Interviewer: The target is the bacteriophage head-tail adaptor from Sphingobium.

Target sequence: MKTAPRNRLVTIEFRTVAEDGYGGEIEVWAEYCRAYAAVYYGSGKEQREAAQVAGSQVASFEILSDSKSRAISVIDHRISFDGGTWNVTAKQDLGLNDGVRVTAIREAA

Starting minibinder: SELAREIRRLAEEVPLEEFLRRFREMARGRFSSREFLRLFFRLQRIFLRKELRKAFARGEPFDTERASAKVFPPLMEAVLEVAAQ

Folding the sequences together gives this model.
């Protein structure tokens, strides 16, 4: 695997829930942290198939391993990057010296 | 949309297997590709939260990879099947 430099700034967002006034729930996203990432496009065969149906992109984001990045979850986090919202589909802890890899699919506008 | 809210409510109320059967009937031909992807991620989060609650109730650590393997493939298959109209 080639290692790109971690030089792309991403914003990791955290999900909370609010009521919409009609008995439903809406998701509210706020900044969780910012991190510099190495960005790899086109990872994950299954995710590429899903993205092709929606006309969207798949990427992996490799960031420094710390207490915040290790807590990133598919359930509660997403990524804001390159003018888009990226929904997390997987998170892999590569080890403290190797970082965290987050795989995500860009939400179509 | 009203239908999207009904689908999400159903996902909260019934197990994954029953949801997938009813979702295929409810959603066929009713959503654009963008709407499907957004709905997919909302549904995935709902079902992963259900897996988290089960693990917590059993006193077990939550294994995201195992939970995702239970939820992602069948949900994606159902979404792709419905989108192939």
């Amino acid at each position: 695997m080639k290692t790109a430099p971690r030089n792309r700034l991403v914003t990791i967002e955290f999900r909370t829930v609010a009521e919409d006034g009609y008995g439903g729930e809406i998701e509210v996203w706020a900044e969780y942290c910012r991190a510099y990432a190495a960005v790899y496009y086109g990872s994950g065969k299954e995710q590429r198939e899903a993205a092709q149906v929606a006309g969207s992109q798949v990427a992996s984001f490799e960031i420094l391993s710390d207490s915040k990045s290790r807590a990133i979850s598919v359930i509660d986090h997403r990524i804001s990057f390159d003018g888009g919202t990226w929904n997390v589909t997987a998170k892999q802890d590569l080890g403290l010296n190797d970082g965290v890899r987050v795989t995500a699919i860009r939400e179509a506008a | 949309s009203e239908l999207a809210r009904e689908i999400r409510r159903l996902a909260e109320e019934v197990p994954l297997e029953e949801f997938l059967r009813r979702f295929r009937e409810m959603a066929r031909g009713r959503f654009s590709s963008r709407e499907f992807l957004r709905l997919f991620f909302r549904l995935q989060r709902i079902f992963l939260r259900k897996e988290l609650r089960k693990a917590f109730a059993r006193g077990e650590p939550f294994d995201t990879e195992r939970a995702s393997a239970k939820v992602f493939p069948p949900l994606m298959e159902a979404v792709l099947e419905v989108a192939a109209q």

Designer: Every structure and binding effect here is computed, not measured.

Interviewer: The first candidate is S33G+T64E+F72Q. Binder S33, in helix 3, touches target A54. In helix 4, T64 rests on target V74, and F72 on target E46 and T89. What happens?

Designer: It ranks better and becomes the template. E64 lies against target S73 and V74 and hydrogen-bonds to the V74 and I75 backbone. Q72 bonds to the target's T89 backbone, while G33 makes little contact. The new hydrogen bonds may help, but no single mutation can take the credit.

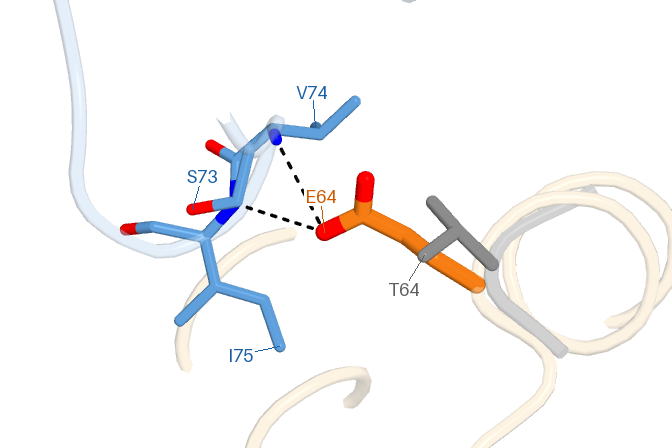
T64E beside target S73, V74 and I75, with the old side chain gray, the new one orange and target residues blue. Here and below, any dashes link polar atoms that lie close in one sampled model; the description keeps to bonds found in a majority of the models.

Interviewer: The template's G33 only grazes target V53 and A54. What about G33M?

Designer: It is predicted to be tolerated, ranking about the same, so the template keeps glycine. Methionine reaches target V53. Elsewhere, binder R5 gains a salt bridge to target D20, and R38 loses its hydrogen bond to target A109. These changes may offset one another.

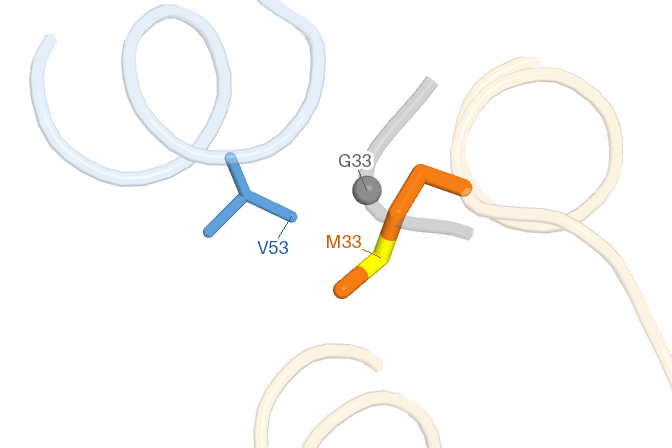
G33M with target V53.

Interviewer: G33L+R49W+E64T changes that glycine again, along with the backbone-binding E64 and helix 3's R49, which touches target I75 and the like-charged R15. How does it rank?

Designer: Far worse, with no reliable bound arrangement. Removing a possible charge repulsion does not carry this combination. Threonine probably gives up E64's hydrogen bonds, and tryptophan may be too bulky, but the effects cannot be separated.

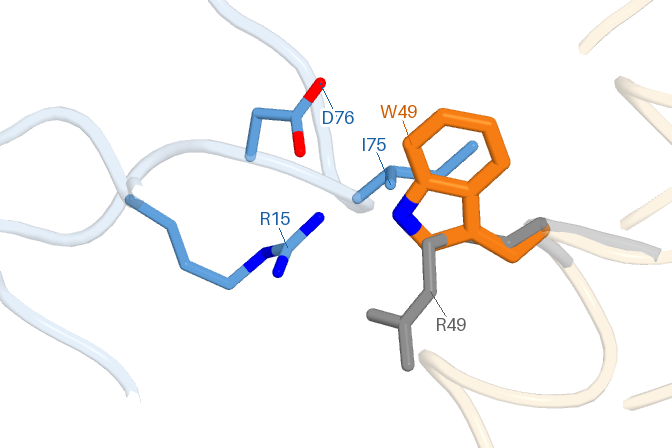
R49W laid onto the template's pose, with target R15, I75 and D76.

Interviewer: Take R38Y+F41N+L80R. In helix 3, R38 forms a salt bridge with target E107 and bonds to the A108 and A109 backbone, while F41 covers target N87, T89 and I105. In helix 4, L80 meets target V53.

Designer: Predicted affinity falls sharply, and the binder's placement is uncertain. Two hydrophobic side chains turn polar and a charge pair is removed, any of which could contribute.

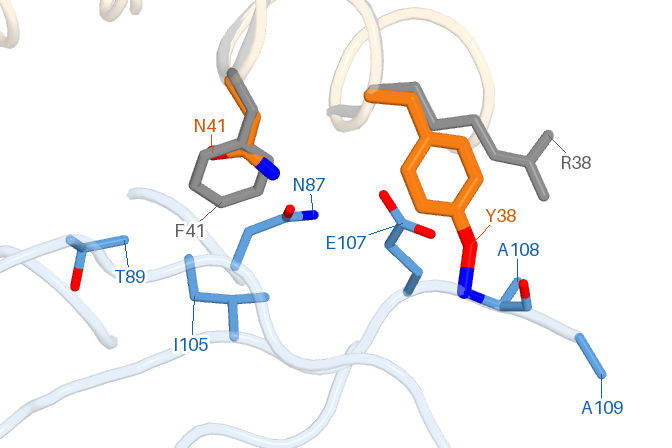
R38Y+F41N with target N87, T89, I105 and E107 to A109.

Interviewer: R38Y+F41Q+E64V alters the same two helix 3 contacts, plus the glutamate facing target S73 to I75. What is the result?

Designer: It ranks far lower and yields no dependable model of the complex. Valine's side chain cannot accept hydrogen bonds as glutamate's does, and glutamine may be too polar for position 41. Both are inferences from a combined change.

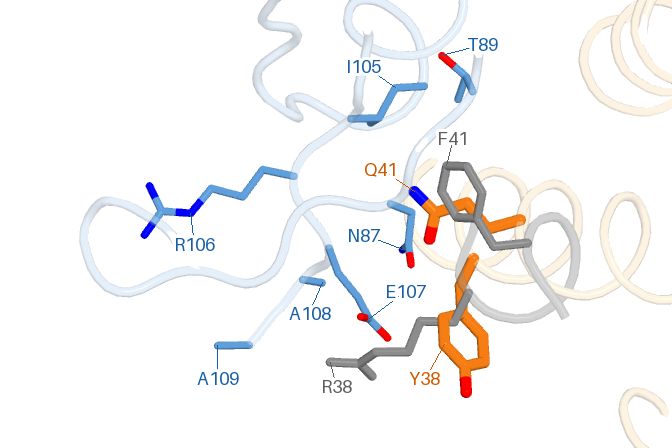
R38Y+F41Q with target N87, T89 and I105 to A109.

Interviewer: Binder L48, in helix 3, sits against target V74 and I75. What does L48A do?

Designer: It is predicted to destabilize the complex greatly, leaving no trustworthy contacts to inspect. Alanine is probably too short to cover those two hydrophobic loop residues.

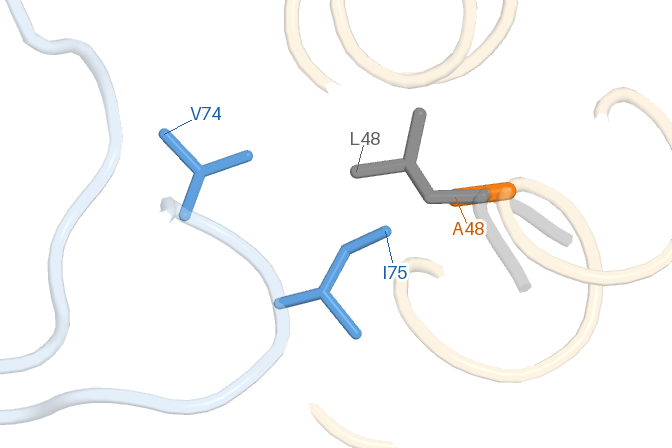
L48A with target V74 and I75.

Interviewer: And L48W, with a larger side chain facing the same pair?

Designer: That also ranks far worse, without a clear binding mode. Tryptophan is hydrophobic, but its broad, rigid rings may not fit. Together with alanine, it suggests that size and shape matter here.

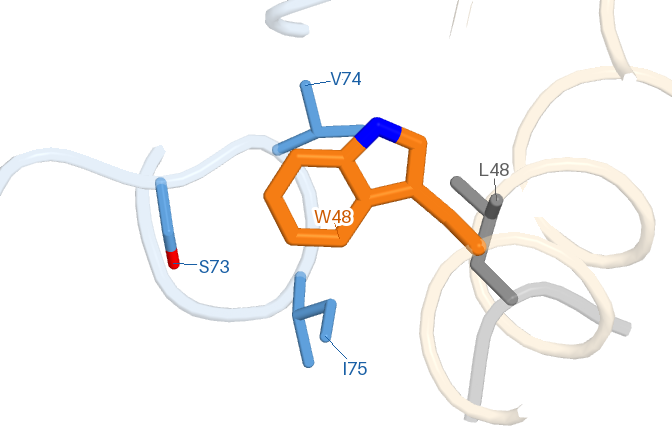
L48W with target S73, V74 and I75.

Interviewer: Next is R45L+S68Y+M76S. R45, in helix 3, lies on target W29 and I75 and hydrogen-bonds to N87. In helix 4, S68 brushes target V74, and M76 has no consistent partner.

Designer: The combination is predicted to be very damaging, and the binder cannot be placed with confidence. Leucine lacks arginine's reach and hydrogen-bonding tip, which could matter, although tyrosine at 68 might also crowd the target loop.

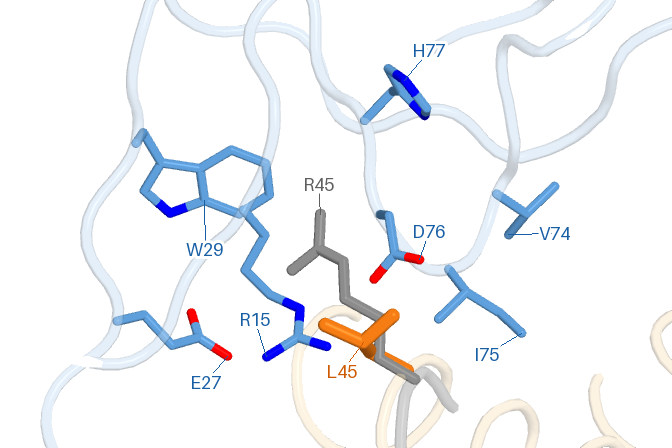
R45L laid onto the template's pose, with target R15, E27, W29 and V74 to H77.

Interviewer: F41I replaces the binder's aromatic ring over target N87, T89 and I105 with a branched chain. How does that fare?

Designer: Predicted affinity rises substantially, and this becomes the template. I41 itself touches only target N87. However, binder R45 trades its bond to N87 for bonds to the target backbone at V74 and H77, and binder M76 now meets target E49. The smaller, still hydrophobic side chain may let its neighbors settle more favorably, so a residue's own contacts can be a poor guide to its value.

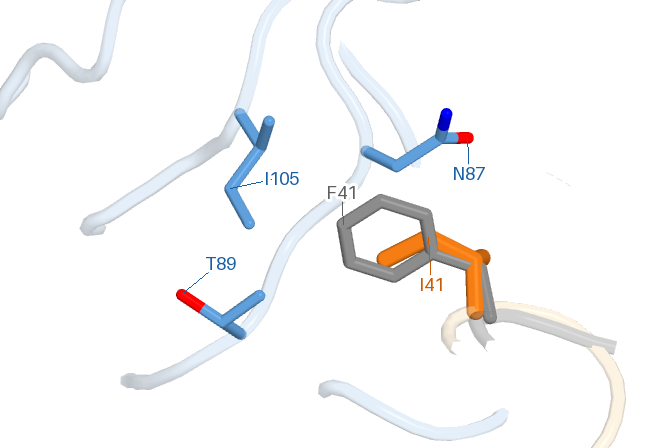
F41I with target N87, T89 and I105.

Interviewer: On that template, consider L37D+R38K+R45V, all in helix 3. L37 contacts target A54 and I105, and R38 bonds to the target's A108 backbone. R45 rests on target W29 and I75 and bonds to the backbone of V74, I75 and H77.

Designer: It ranks far lower, with no convincing docked structure. Valine cannot reproduce R45's side-chain hydrogen bonds, and aspartate brings charge to a nonpolar patch. Either is a plausible cause, and lysine may contribute too.

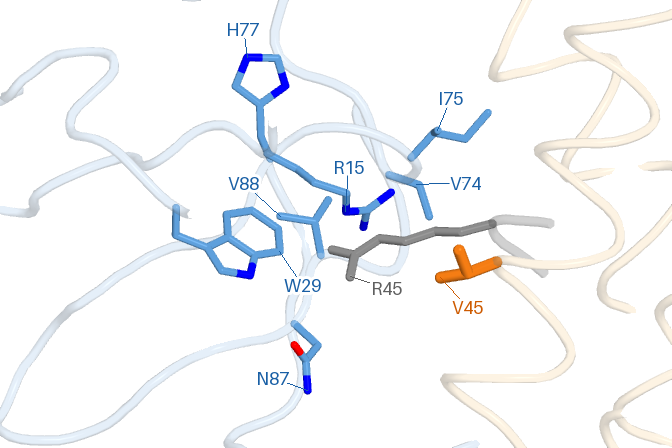
R45V with target W29, V74, I75, H77 and N87.

Interviewer: What about G33K+L37F+I41F? In the template, G33 skims target V53 and A54, L37 touches target A54 and I105, and I41 meets target N87.

Designer: Predicted affinity falls steeply. K33 makes little contact, but F37 spreads over target V53, S56 and I105 to E107, and F41 regains target T89 and I105. Meanwhile, binder R45 swaps its bonds to V74 and H77 for the one to N87, and M76 leaves target E49. That reverses the rearrangement seen with F41I, suggesting that F41 bears part of the cost despite the broader packing.

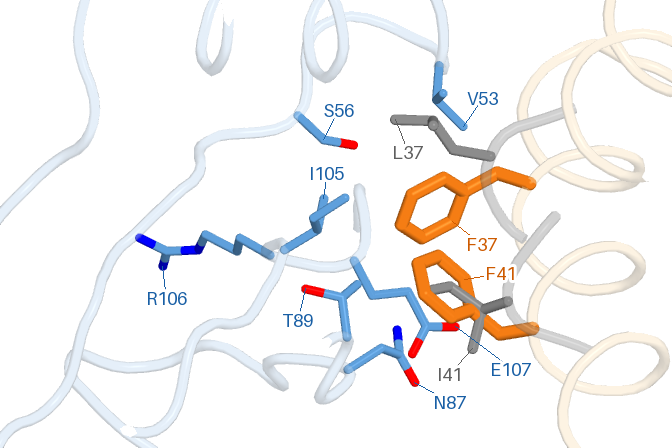
L37F+I41F with target V53, S56, N87, T89 and I105 to E107.

Interviewer: In F36Y+R49Q+E64Y, helix 3's F36 hardly reaches target V53, R49 touches target I75 near R15, and E64 bonds to the target's V74 and I75 backbone. Where does it rank?

Designer: Far below the template, and its bound position is unresolved. Losing glutamate's hydrogen bonds is a reasonable explanation, consistent with the threonine and valine candidates, but each of these carries other mutations.

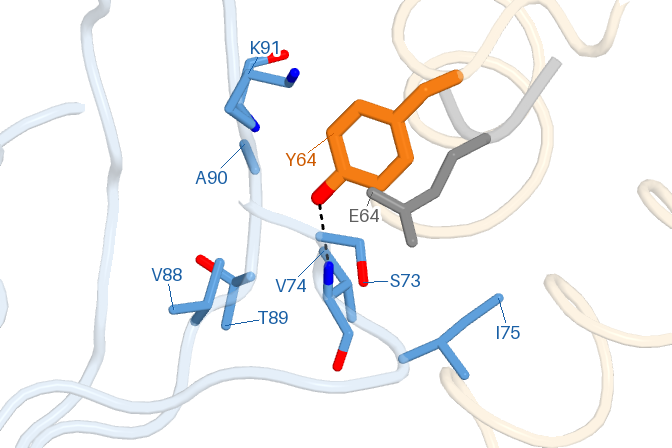
E64Y with target S73 to I75 and V88 to K91.

Interviewer: And R34W+L48I+M76Y? R34, in helix 3, contacts target A108, L48 covers target V74 and I75, and M76 meets target E49.

Designer: It is predicted to destabilize the complex markedly. W34 adds target A54 and S56, but I48 keeps only target I75, and Y76 makes just glancing contact. Binder L52 loses its packing on I75, E64 its bond to I75, and V79 its contact with target V53. A looser fit around I75 may outweigh what tryptophan adds.

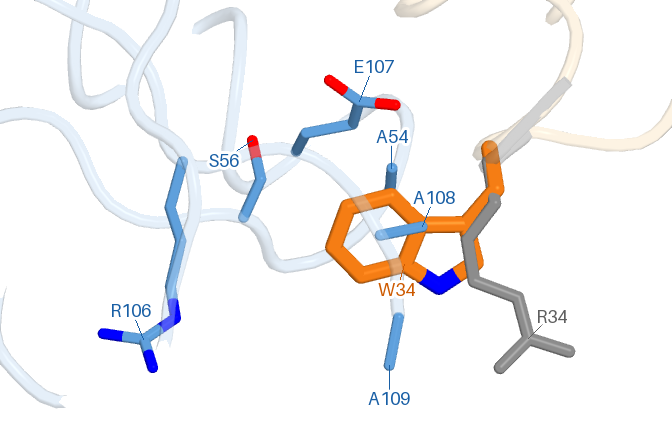
R34W with target A54, S56 and R106 to A109.

Interviewer: What does L48P do at that same contact with target V74 and I75?

Designer: It ranks far worse, and no credible complex emerges. Proline lacks the backbone hydrogen needed for regular helical bonding, so it may distort helix 3 as well as remove leucine's packing.

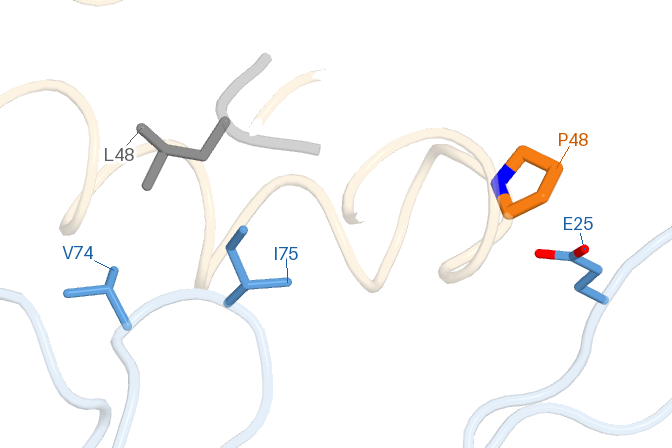
L48P laid onto the template's pose, with target E25, V74 and I75.

Interviewer: L37F+I41A+R49P lies entirely in helix 3, where L37 meets target A54 and I105, I41 touches target N87, and R49 rests on target I75 near R15. How does it compare?

Designer: It ranks far lower, with no settled position on the target. Proline may disrupt the helix, alanine may be too small at 41, and phenylalanine may fit poorly at 37. This candidate cannot tell those possibilities apart.

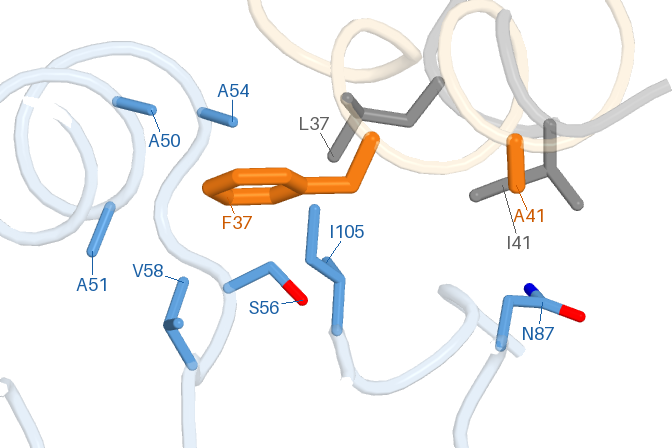
L37F+I41A with target A54, S56, N87 and I105.

Interviewer: Binder V79, in helix 4, leans on target V53. How about V79K?

Designer: That is predicted to be highly damaging, with the binding geometry left uncertain. A long, charged side chain probably suits this small hydrophobic contact poorly, even with the target's acidic E49 nearby.

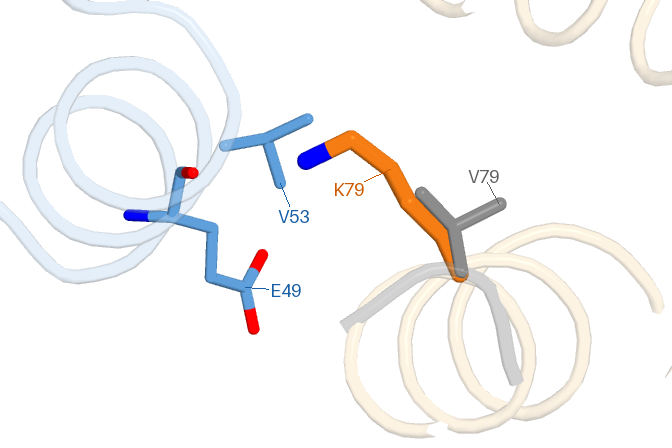
V79K laid onto the template's pose, with target E49 and V53.

Interviewer: L37R changes only the leucine against target A54 and I105. What follows?

Designer: A large fall in predicted affinity, with no reliable placement. Burying a charge against those nonpolar residues is likely costly. This fits the candidate containing L37D, and here the mutation is isolated.

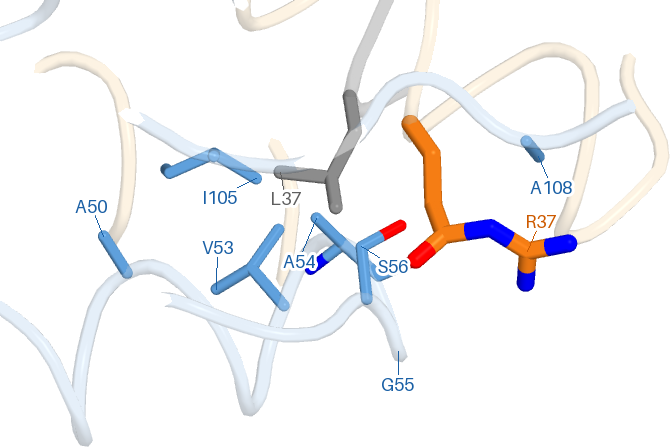
L37R with target A50, V53 to S56, I105 and A108.

Interviewer: Binder E77, in helix 4, has no lasting contact with the target. What does reversing its charge with E77K do?

Designer: The ranking is essentially unchanged, and the template stays. K77 finds no steady partner either, which probably explains the tolerance. Binder R38 loses its bond to target A108, a distant change the contacts do not explain.

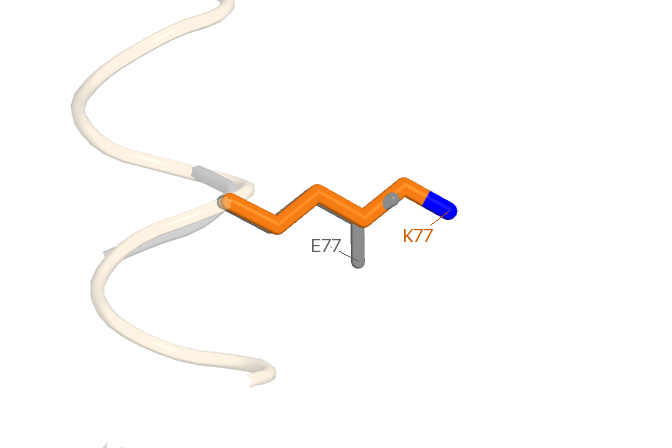
E77K, with no target residue close enough to be drawn.

Interviewer: Which design ranks highest overall?

Designer: The one carrying S33G+F41I+T64E+F72Q. It ranks far better than the start, and its interface is predicted with confidence.

Its sequence is: SELAREIRRLAEEVPLEEFLRRFREMARGRFSGREFLRLFIRLQRIFLRKELRKAFARGEPFDEERASAKVQPPLMEAVLEVAAQ

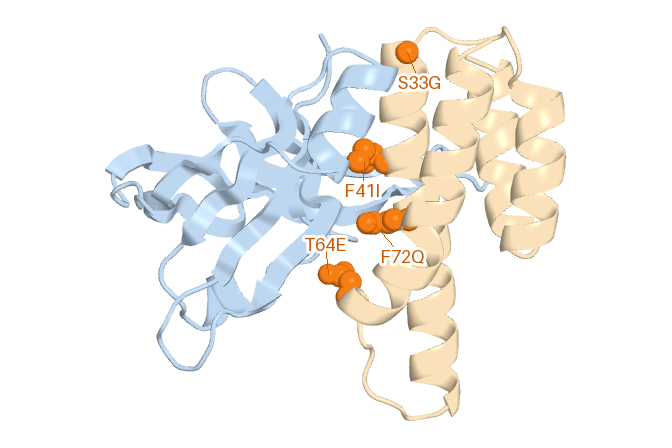
The whole final complex, with the target pale blue, the binder pale orange and side chains that differ from the start as orange spheres.

Interviewer: What does this target want from a binder?

Designer: The predictions favor close cover of the target's V74 and I75 loop. Binder L48, L52 and F62 supply hydrophobic packing, while R45 and E64 hydrogen-bond to the backbone there. Leucine is preferred at 48, where alanine, tryptophan and proline each rank far lower. The case for arginine at 45 and glutamate at 64 rests on modelled contacts and combined mutations.

At binder position 41, facing target N87, the predictions favor isoleucine over phenylalanine. They also favor nonpolar L37 against target A54 and I105, and V79 against target V53. Binder M76 and L80 extend the packing along that target helix, R42 pairs with target E27, and Q72 bonds to the target's T89 backbone.

Binder positions 33 and 77 each tolerate the one substitution tried in isolation. Elsewhere, the predictions argue against charge at 37 or 79, against reshaping 48, and against adding aromatic bulk merely to touch more of the target.